# Recognition of a Bacilli thioesterase by a minibinder

Target, a thioesterase from Bacilli (possibly one domain of it): MDKTVIEIKGLYTLQPRFSDFDSYGIAHHGKYLYWLEEARFDFIRKYFGEDEEHSIHMYKFPLTNQYLKYIKSFKPECTVAIRYNLKGDLISNKFQFFYRLFDNKNQLCCKGMTTHVLLDDKGNLVKELPDVISERLIKIDFTQKNTKDAED

Starting minibinder, 92 residues: MVDVDEMTEEELLAELEKLSPAEVAAIARKSGGFSASQSKSEIVSLVREAVRQLKAGEVPTVKGIAENGNEFDLIDMLPYIFYFLKKYLKRR

Predicted structure:
């Protein structure tokens, strides 16, 4: 029997703050991590909204690893489009986000990856995904795979 | 009892068939792909045929329905149906 692997795609767009850039017009490399975090919060809000916030408030999703590759600088006053993929196996308590960051001209400027684990509200490692989380991930995954909307 | 994580598809199907209608409905609701009006016998029959087709290497013909109303091959849902069944069997 095949693995219980899910993959969920999303898009988040933001406008960096003017203060994210130095006097040379270069965004500090650490600001990218906050942009990735915004994309993750958008994912949670979008798919685990207020009705499911009780399950989210009972769990923490700390980052354990991250990787960024800086390809091309963003210009001040740009739009940053973050295309992300959540990948995970439902029998695991580890999951990964993969990110591609694009500028206004749809040019790839950065690639990223973050790895997370699930903790309960007491800080203990959760050995088994709660059903409310795995149900939702499965439904999002199958809905995306069975829609006519193309990835861009 | 056999270790739940090592059960075959046939063993898992046999366990599903032993469950009450309410228990089967709960597993079906969590996995998705079934109508809320489907009975235990309808759900088990669809799962049995999907397992048979998978083991025989036949072209999938058993369909589930996603939340957006689109059809999909129920064979692709089998890992998730059995994922929730295994979790249920371990908890009781």
């Amino acid at each position: 029997m095949d693995k219980t692997v899910i993959e969920i795609k999303g898009l988040y767009t933001l406008q960096p703050r003017f203060s994210d850039f130095d006097s040379y017009g270069i965004a500090h490399h650490g600001k990218y991590l906050y942009w990735l975090e915004e994309a993750r919060f958008d994912f949670i809000r979008k798919y685990f909204g207020e009705d499911e916030e009780h399950s989210i408030h009972m769990y923490k999703f700390p980052l354990t690893n991250q990787y960024l590759k800086y390809i091309k600088s963003f210009k001040p006053e740009c739009t940053v489009a973050i295309r992300y993929n959540l990948k995970g196996d439902l029998i695991s308590n580890k999951f990964q986000f993969f990110y591609r960051l694009f500028d206004n001209k749809n040019q790839l400027c950065c690639k990223g990856m973050t790895t997370h684990v699930l903790l309960d509200d007491k800080g203990n490692l959760v050995k088994e995904l709660p059903d409310v989380i795995s149900e939702r991930l499965i439904k999002i995954d199958f809905t995306q795979k069975n829609t006519k909307d193309a990835e861009d | 009892m056999v270790d739940v994580d090592e059960m075959t598809e046939e063993e898992l199907l046999a366990e599903l068939e032993k469950l009450s209608p309410a228990e089967v409905a709960a597993i079906a609701r969590k996995s998705g792909g079934f109508s809320a009006s489907q009975s235990k016998s309808e759900i088990v029959s669809l799962v049995r045929e999907a397992v048979r087709q998978l083991k025989a290497g036949e072209v999938p013909t058993v369909k589930g329905i996603a939340e957006n109303g689109n059809e999909f091959d129920l064979i692709d849902m089998l890992p998730y149906i059995f994922y929730f069944l295994k979790k249920y069997l371990k908890r009781r």

The site centred on a target helix bearing D131, S134, E135, I138, K139, F142 and N146. Loops supplied E128, L129 and P130, the hydrophobic pair L90 and I91, and the N-terminal M1, K3 and T4. The starting binder met this partly acidic, partly greasy surface mainly with its fourth helix. Nothing was tested at the bench: all structures and effects on binding were computed. Each mutant was built from, and compared with, the best design so far, called the reference.

## 1. K30H, L78W and P79L

Binder K30, in helix 2, formed a salt bridge with target D131 and lay against E135. In helix 4, L78 grazed target M1 and P79 rested on it. The mutant underperformed badly in silico, with no reliable binding pose. Histidine is shorter than lysine and mostly neutral, so the salt bridge may have failed, although added bulk near M1 could also have been responsible.

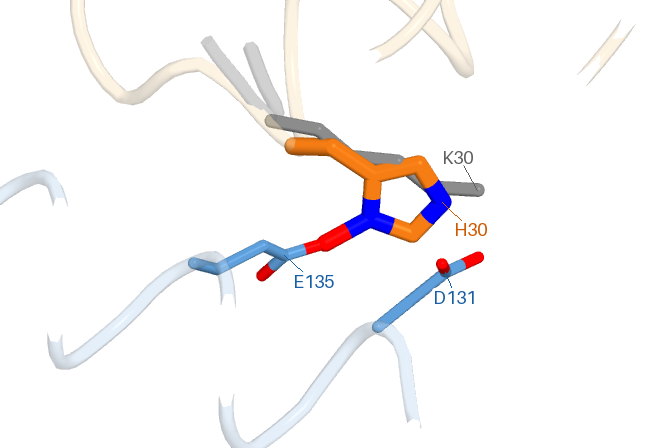
Binder K30H beside target D131 and E135, with the old side chain gray, the new one orange and target residues blue. Dashes in these pictures mark polar contacts in a single prediction; the description keeps to bonds found in a majority of the models.

## 2. E9D, V47I, F84W and K87R

Binder E9, in helix 1, touched target M1, while V47 in helix 3 had no lasting contact. In helix 4, F84 covered target D131, S134, E135 and I138, and K87 paired with E128 and D131 and hydrogen-bonded to the L129 backbone. This mutant outperformed the start in silico and became the reference.

D9 hydrogen-bonded to the M1 backbone, I47 stayed off the target, and W84 covered the same patch with a larger ring. R87 kept lysine's partners and added a hydrogen bond to target S134, as suits a guanidinium group with several donors. Binder Y83 also gained a bond to S134 and contact with I138. These gains plausibly outweighed losses elsewhere, including the salt bridge from binder E67 to target R136, but no single swap could be credited.

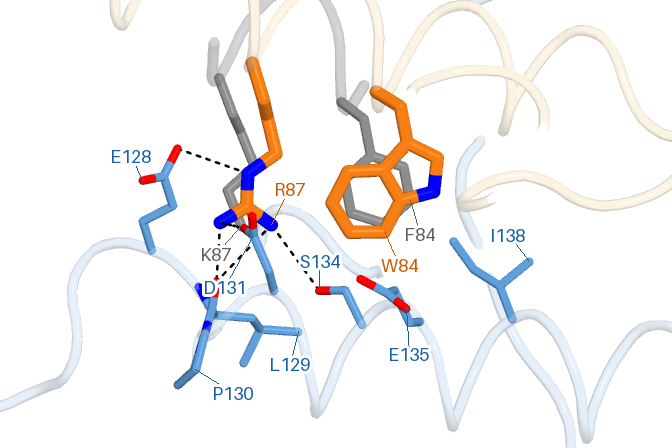
Binder K87R and F84W near target E128, L129, D131, S134, E135 and I138.

## 3. V59P, M77L and Y80L

Binder V59 lay in a loop without steady target contact. In helix 4, M77 leaned on target F142, while Y80 touched L90, I138 and F142 and hydrogen-bonded to D141 and the V5 backbone. In silico the mutant underperformed by a wide margin, and its placement was uncertain. Proline may have distorted the loop, or the two leucines together may have fitted the hydrophobic patch poorly.

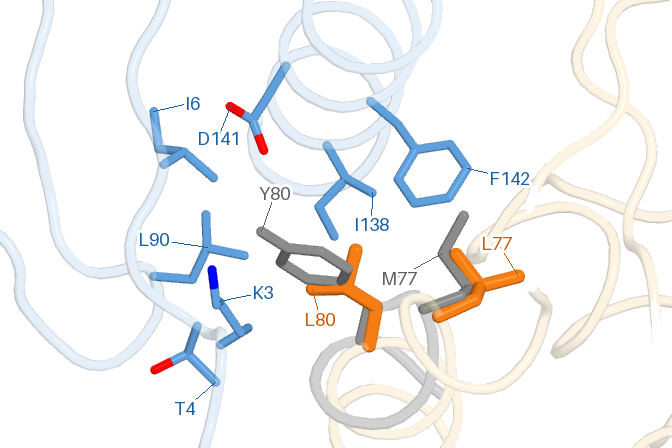
Binder Y80L and M77L near target L90, I138, D141 and F142.

## 4. S35P, A66D and L78M

Neither binder S35, in a loop, nor A66, in strand 1, engaged the target steadily; L78 lay against target M1. Together the swaps outperformed the reference in silico, and all three were carried forward.

D66 made a new hydrogen bond to target N146, whose amide is a natural donor to a carboxylate. Flexible M78 stayed on M1, now joined by binder I75. P35 made no contact, though it may have stiffened its loop. Any of these could have contributed.

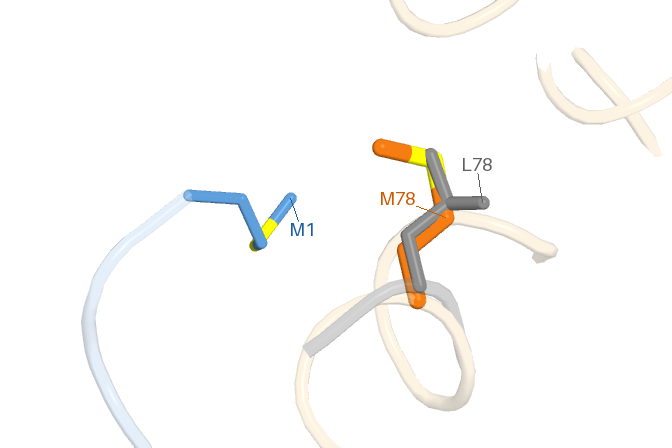
Binder L78M beside target M1.

## 5. K30E and Y83V

Binder K30 paired with target D131 and touched E135. Y83, in helix 4, nestled among target T4, L90, I91, S134 and I138, hydrogen-bonding to S134. Heavy underperformance in silico followed, without a credible pose. Both swaps had likely costs: glutamate brought negative charge toward two target acids, and valine lacked both tyrosine's reach and its hydroxyl.

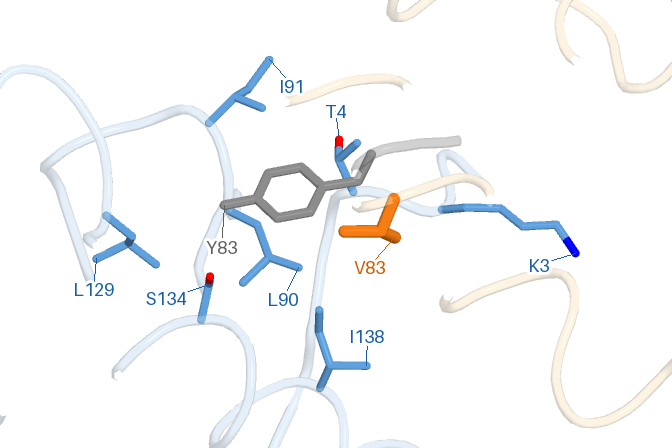
Binder Y83V among target T4, L90, I91, S134 and I138.

## 6. L54R, E71P, Y83L and R91L

Binder L54 (helix 3) brushed target M1, and E71 (strand 2) brushed N146. Y83 occupied its niche beside target L90, and binder R91, in helix 4, bridged target E128 and D131. The mutant greatly underperformed in silico and could not be placed with confidence. Leucines could replace neither the hydrogen bond at 83 nor the charge at 91, and proline may have disturbed the strand.

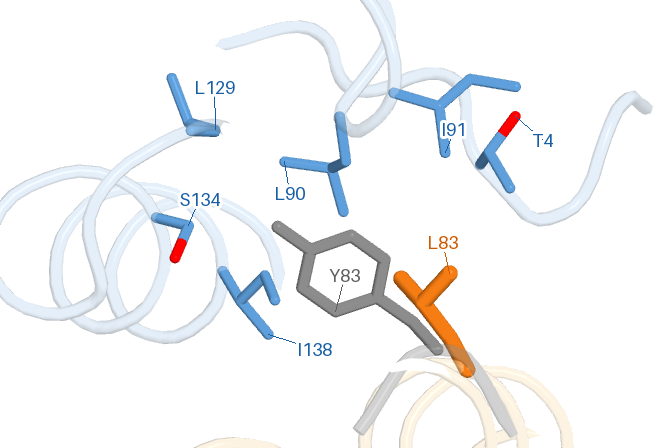
Binder Y83L near target T4, L90, I91, S134 and I138.

## 7. G33K, D66N, Y80F and R91Q

Binder loop residue G33 skimmed target F142, and D66 bonded to N146. Y80 touched target I6, L90 and I138 and bonded to D141, while R91 held its two salt bridges. This set underperformed severely in silico, leaving no trustworthy complex. Glutamine's inability to form those bridges was one possible cause; crowding by lysine where glycine had been was another.

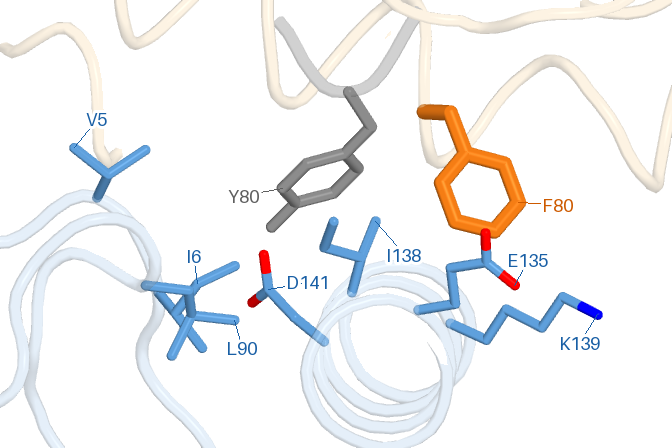
Binder Y80F near target I6, L90, I138 and D141.

## 8. D66E, I75Y and R87F

Binder D66 bonded to target N146, and I75 in helix 4 touched M1. R87 linked target E128, L129, D131 and S134. The result was steep underperformance in silico, with the binding mode unresolved. Phenylalanine offers neither charge nor hydrogen-bond donors, making the loss of the R87 network a likely, though not isolated, cause.

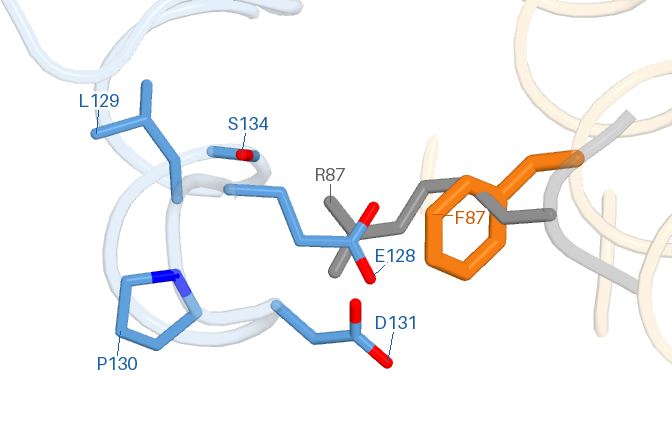
Binder R87F facing target E128, L129, D131 and S134.

## 9. F72L, M77S, P79K and W84I

Binder F72, in strand 2, and M77 both lay on target F142. P79 touched target M1, and W84 covered the helix from D131 to I138. The mutant underperformed drastically in silico and found no dependable pose. Three side chains had shrunk at once, probably stripping away too much hydrophobic contact along the target helix.

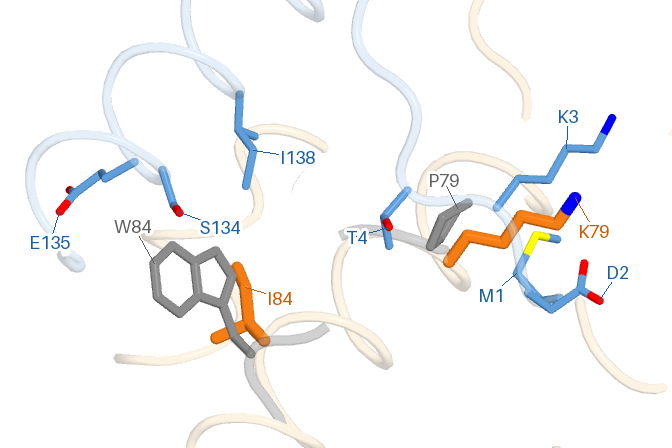
Binder W84I and P79K, overlaid on the reference pose, near target M1, S134, E135 and I138.

## 10. G32W, W84Y and R87Y

Binder loop residue G32 lay just within reach of target I138 and F142. W84 sat on the target helix, and R87 paired with target E128 and D131. In silico these swaps underperformed by far, and no convincing pose emerged. Tyrosine at 87 could not supply the positive charge, and tryptophan may not have fitted the space left by glycine.

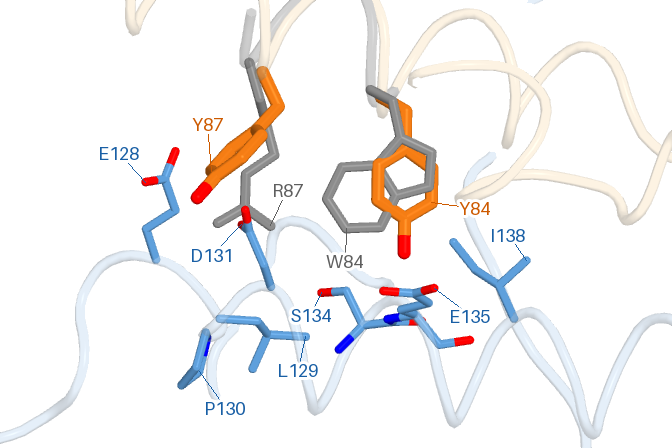
Binder R87Y and W84Y, overlaid on the reference pose, near target E128, D131, S134 and I138.

## 11. E71A and R91Y

Binder E71 made glancing contact with target N146, and R91 paired with target E128 and D131. The double mutant underperformed sharply in silico. A71 still brushed N146, whereas Y91 touched and hydrogen-bonded to E128 but formed neither salt bridge. The likelier reading was that a neutral hydrogen bond poorly replaced a charge shared between two acids.

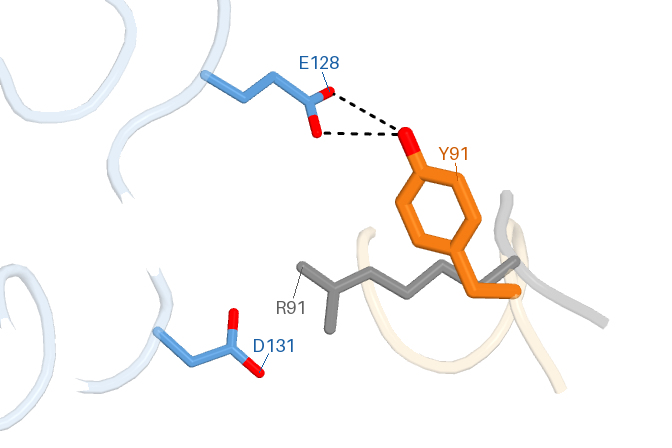
Binder R91Y beside target E128 and D131.

## 12. K30I and D66L

Binder K30 paired with target D131 and lay against E135, while D66 bonded to N146. This pair underperformed the reference substantially in silico. I30 only grazed target K139. L66 touched target F142 and N146, and binder F72 and D76 gained contacts with N146 and F142, respectively. The extra packing apparently did not compensate for the lost salt bridge and hydrogen bond.

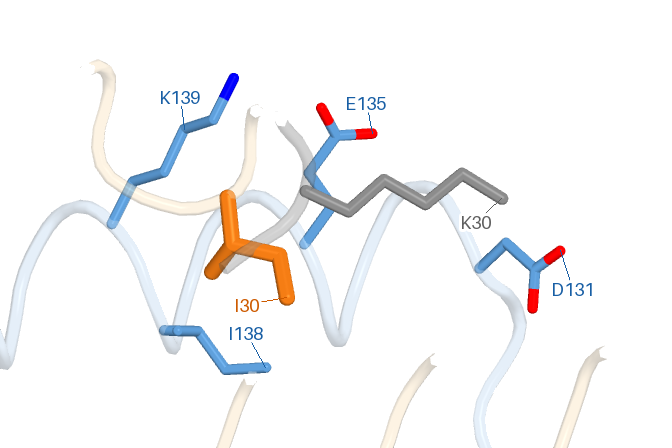
Binder K30I near target D131, E135 and K139.

## 13. S31L, D73N, Y80F and Y83L

Binder S31 (helix 2) skimmed target I138, and D73 (strand 2) had no steady partner. Y80 and Y83 both touched target L90 and I138, bonding to D141 and S134, respectively. A large margin separated the designs in silico, with the mutant underperforming.

L31 settled on I138, N73 remained free, and F80 kept its packing and added target T4, though it lost the D141 bond. L83 retained only target T4 and L90, giving up I91, S134 and I138. That retreat seemed the likeliest cause, consistent with the earlier aliphatic swaps at 83.

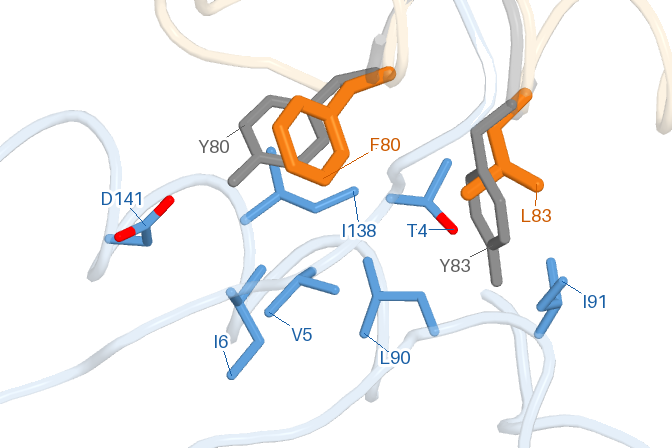
Binder Y80F and Y83L near target T4, L90, I91, I138 and D141.

## 14. Q38K, D66A, M78P and W84F

Binder loop residue Q38 had no regular target contact. D66 bonded to target N146, M78 touched M1, and W84 covered the target helix. The mutant underperformed strongly in silico.

K38 remained free, A66 lost the N146 bond, and F84 kept tryptophan's partners. P78 still touched M1, but binder I75 no longer did. Binder F72 gained contact with N146, and Y83 a bond to the target L90 backbone. The lost bond at 66 may have mattered, as may helix strain from a proline directly before P79.

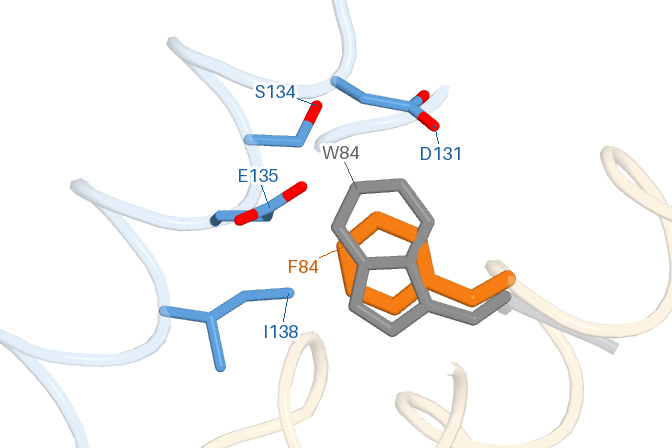
Binder W84F against target D131, S134, E135 and I138.

## 15. D9E and F72Y

Binder D9 lay against target M1 and bonded to its backbone; F72 rested on target F142. These conservative swaps underperformed in silico. E9 kept the bond but lost the packing, and Y72 stayed on F142 without finding a target partner for its hydroxyl. Such small differences did not clearly explain the outcome.

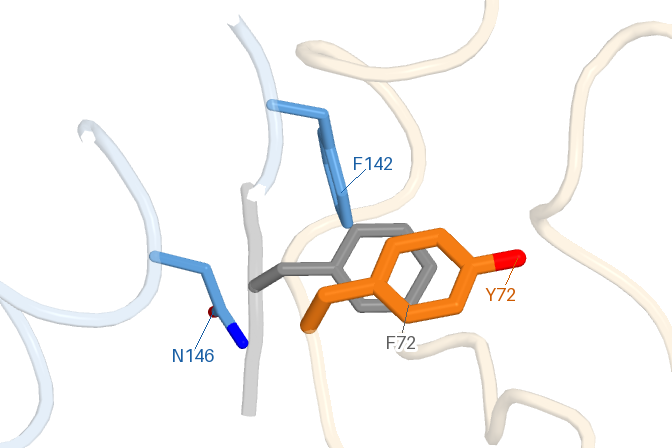
Binder F72Y beside target F142 and N146.

## 16. D9E, A36P, W84F and R87K

Binder D9 held target M1, and loop residue A36 had no steady contact. W84 and R87 engaged the region around target D131 and S134. In silico, the mutant underperformed the reference.

E9 let go of M1, P36 made no contact, and F84 covered the same patch. K87 kept target D131 and L129 but lost E128 and S134, and binder Y83 also lost its S134 bond. This thinner network suggested an advantage for arginine, although the other swaps may have shared the blame.

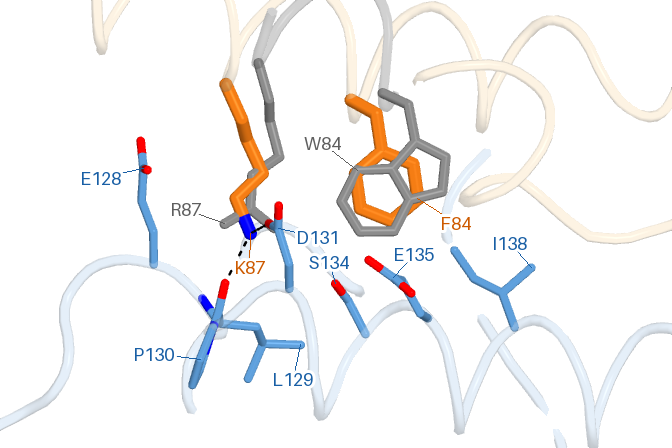
Binder R87K and W84F near target E128, L129, D131, S134 and I138.

## 17. K40E and Y80L

Binder K40, in helix 3, had no lasting target contact. Y80 touched target I6, L90 and I138 and bonded to D141. The mutant outperformed the reference in silico, and both swaps were kept.

E40 stayed off the target, and L80 retained only I138. Binder D66 gained contact with target F142 and P79 with K3, while Y83 left I138. The contacts did not readily explain the gain, though a smaller residue at 80 may have let the binder settle differently. Y80L had also appeared in mutant 3, whose poor showing therefore probably reflected its other swaps or its earlier background.

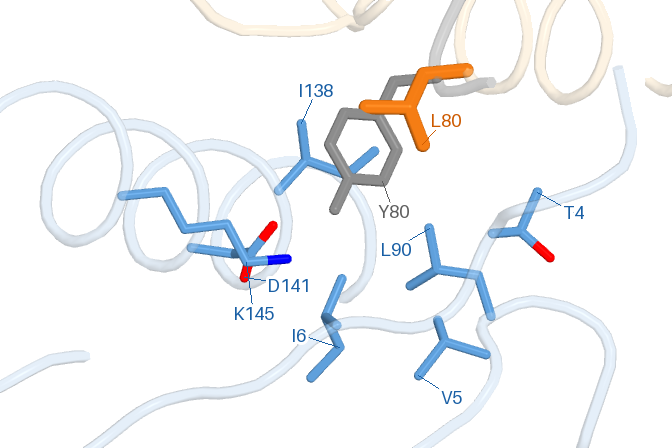
Binder Y80L near target I6, L90, I138 and D141.

## What the predictions favor

Mutant 17 was the best design overall, far outperforming the start in silico with a confidently predicted interface. It carried E9D, S35P, K40E, V47I, A66D, L78M, Y80L, F84W and K87R.

Final minibinder: MVDVDEMTDEELLAELEKLSPAEVAAIARKSGGFPASQSESEIVSLIREAVRQLKAGEVPTVKGIDENGNEFDLIDMMPLIFYWLKRYLKRR

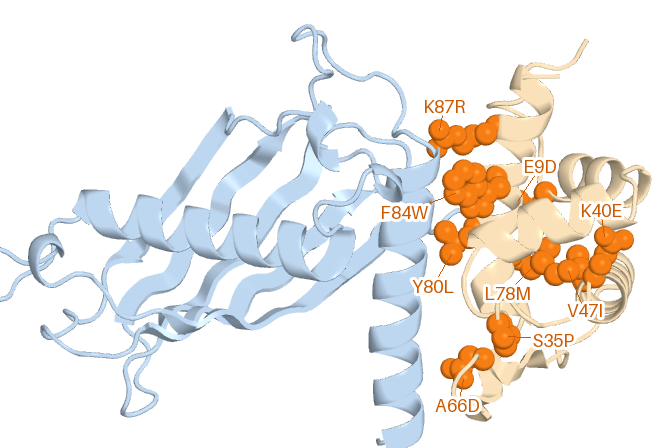
The final complex, with the target pale blue, the binder pale orange and side chains that differ from the start as orange spheres.

Because swaps always came in groups, each preference remains an inference. The predictions favor positive charge facing target E128 and D131, supplied by arginines at binder positions 87 and 91, with lysine at 30 beside target E135. They favor tyrosine at binder 83, reaching target T4, L90 and I91 while bonding to S134, and a broad aromatic ring at 84 over the target helix, tryptophan in the best design. Binder 80 did not need a ring: leucine against target I138 served.

At the edges, the predictions favor binder F72 on target F142, D66 bonding to N146, D9 holding the M1 backbone, and nonpolar residues at 54, 75, 78, 79 and 82 around M1. They argue against removing the positive charge at 30, 87 or 91, placing aliphatic residues at 83, shrinking several hydrophobic contacts at once, and trading polar bonds for extra packing.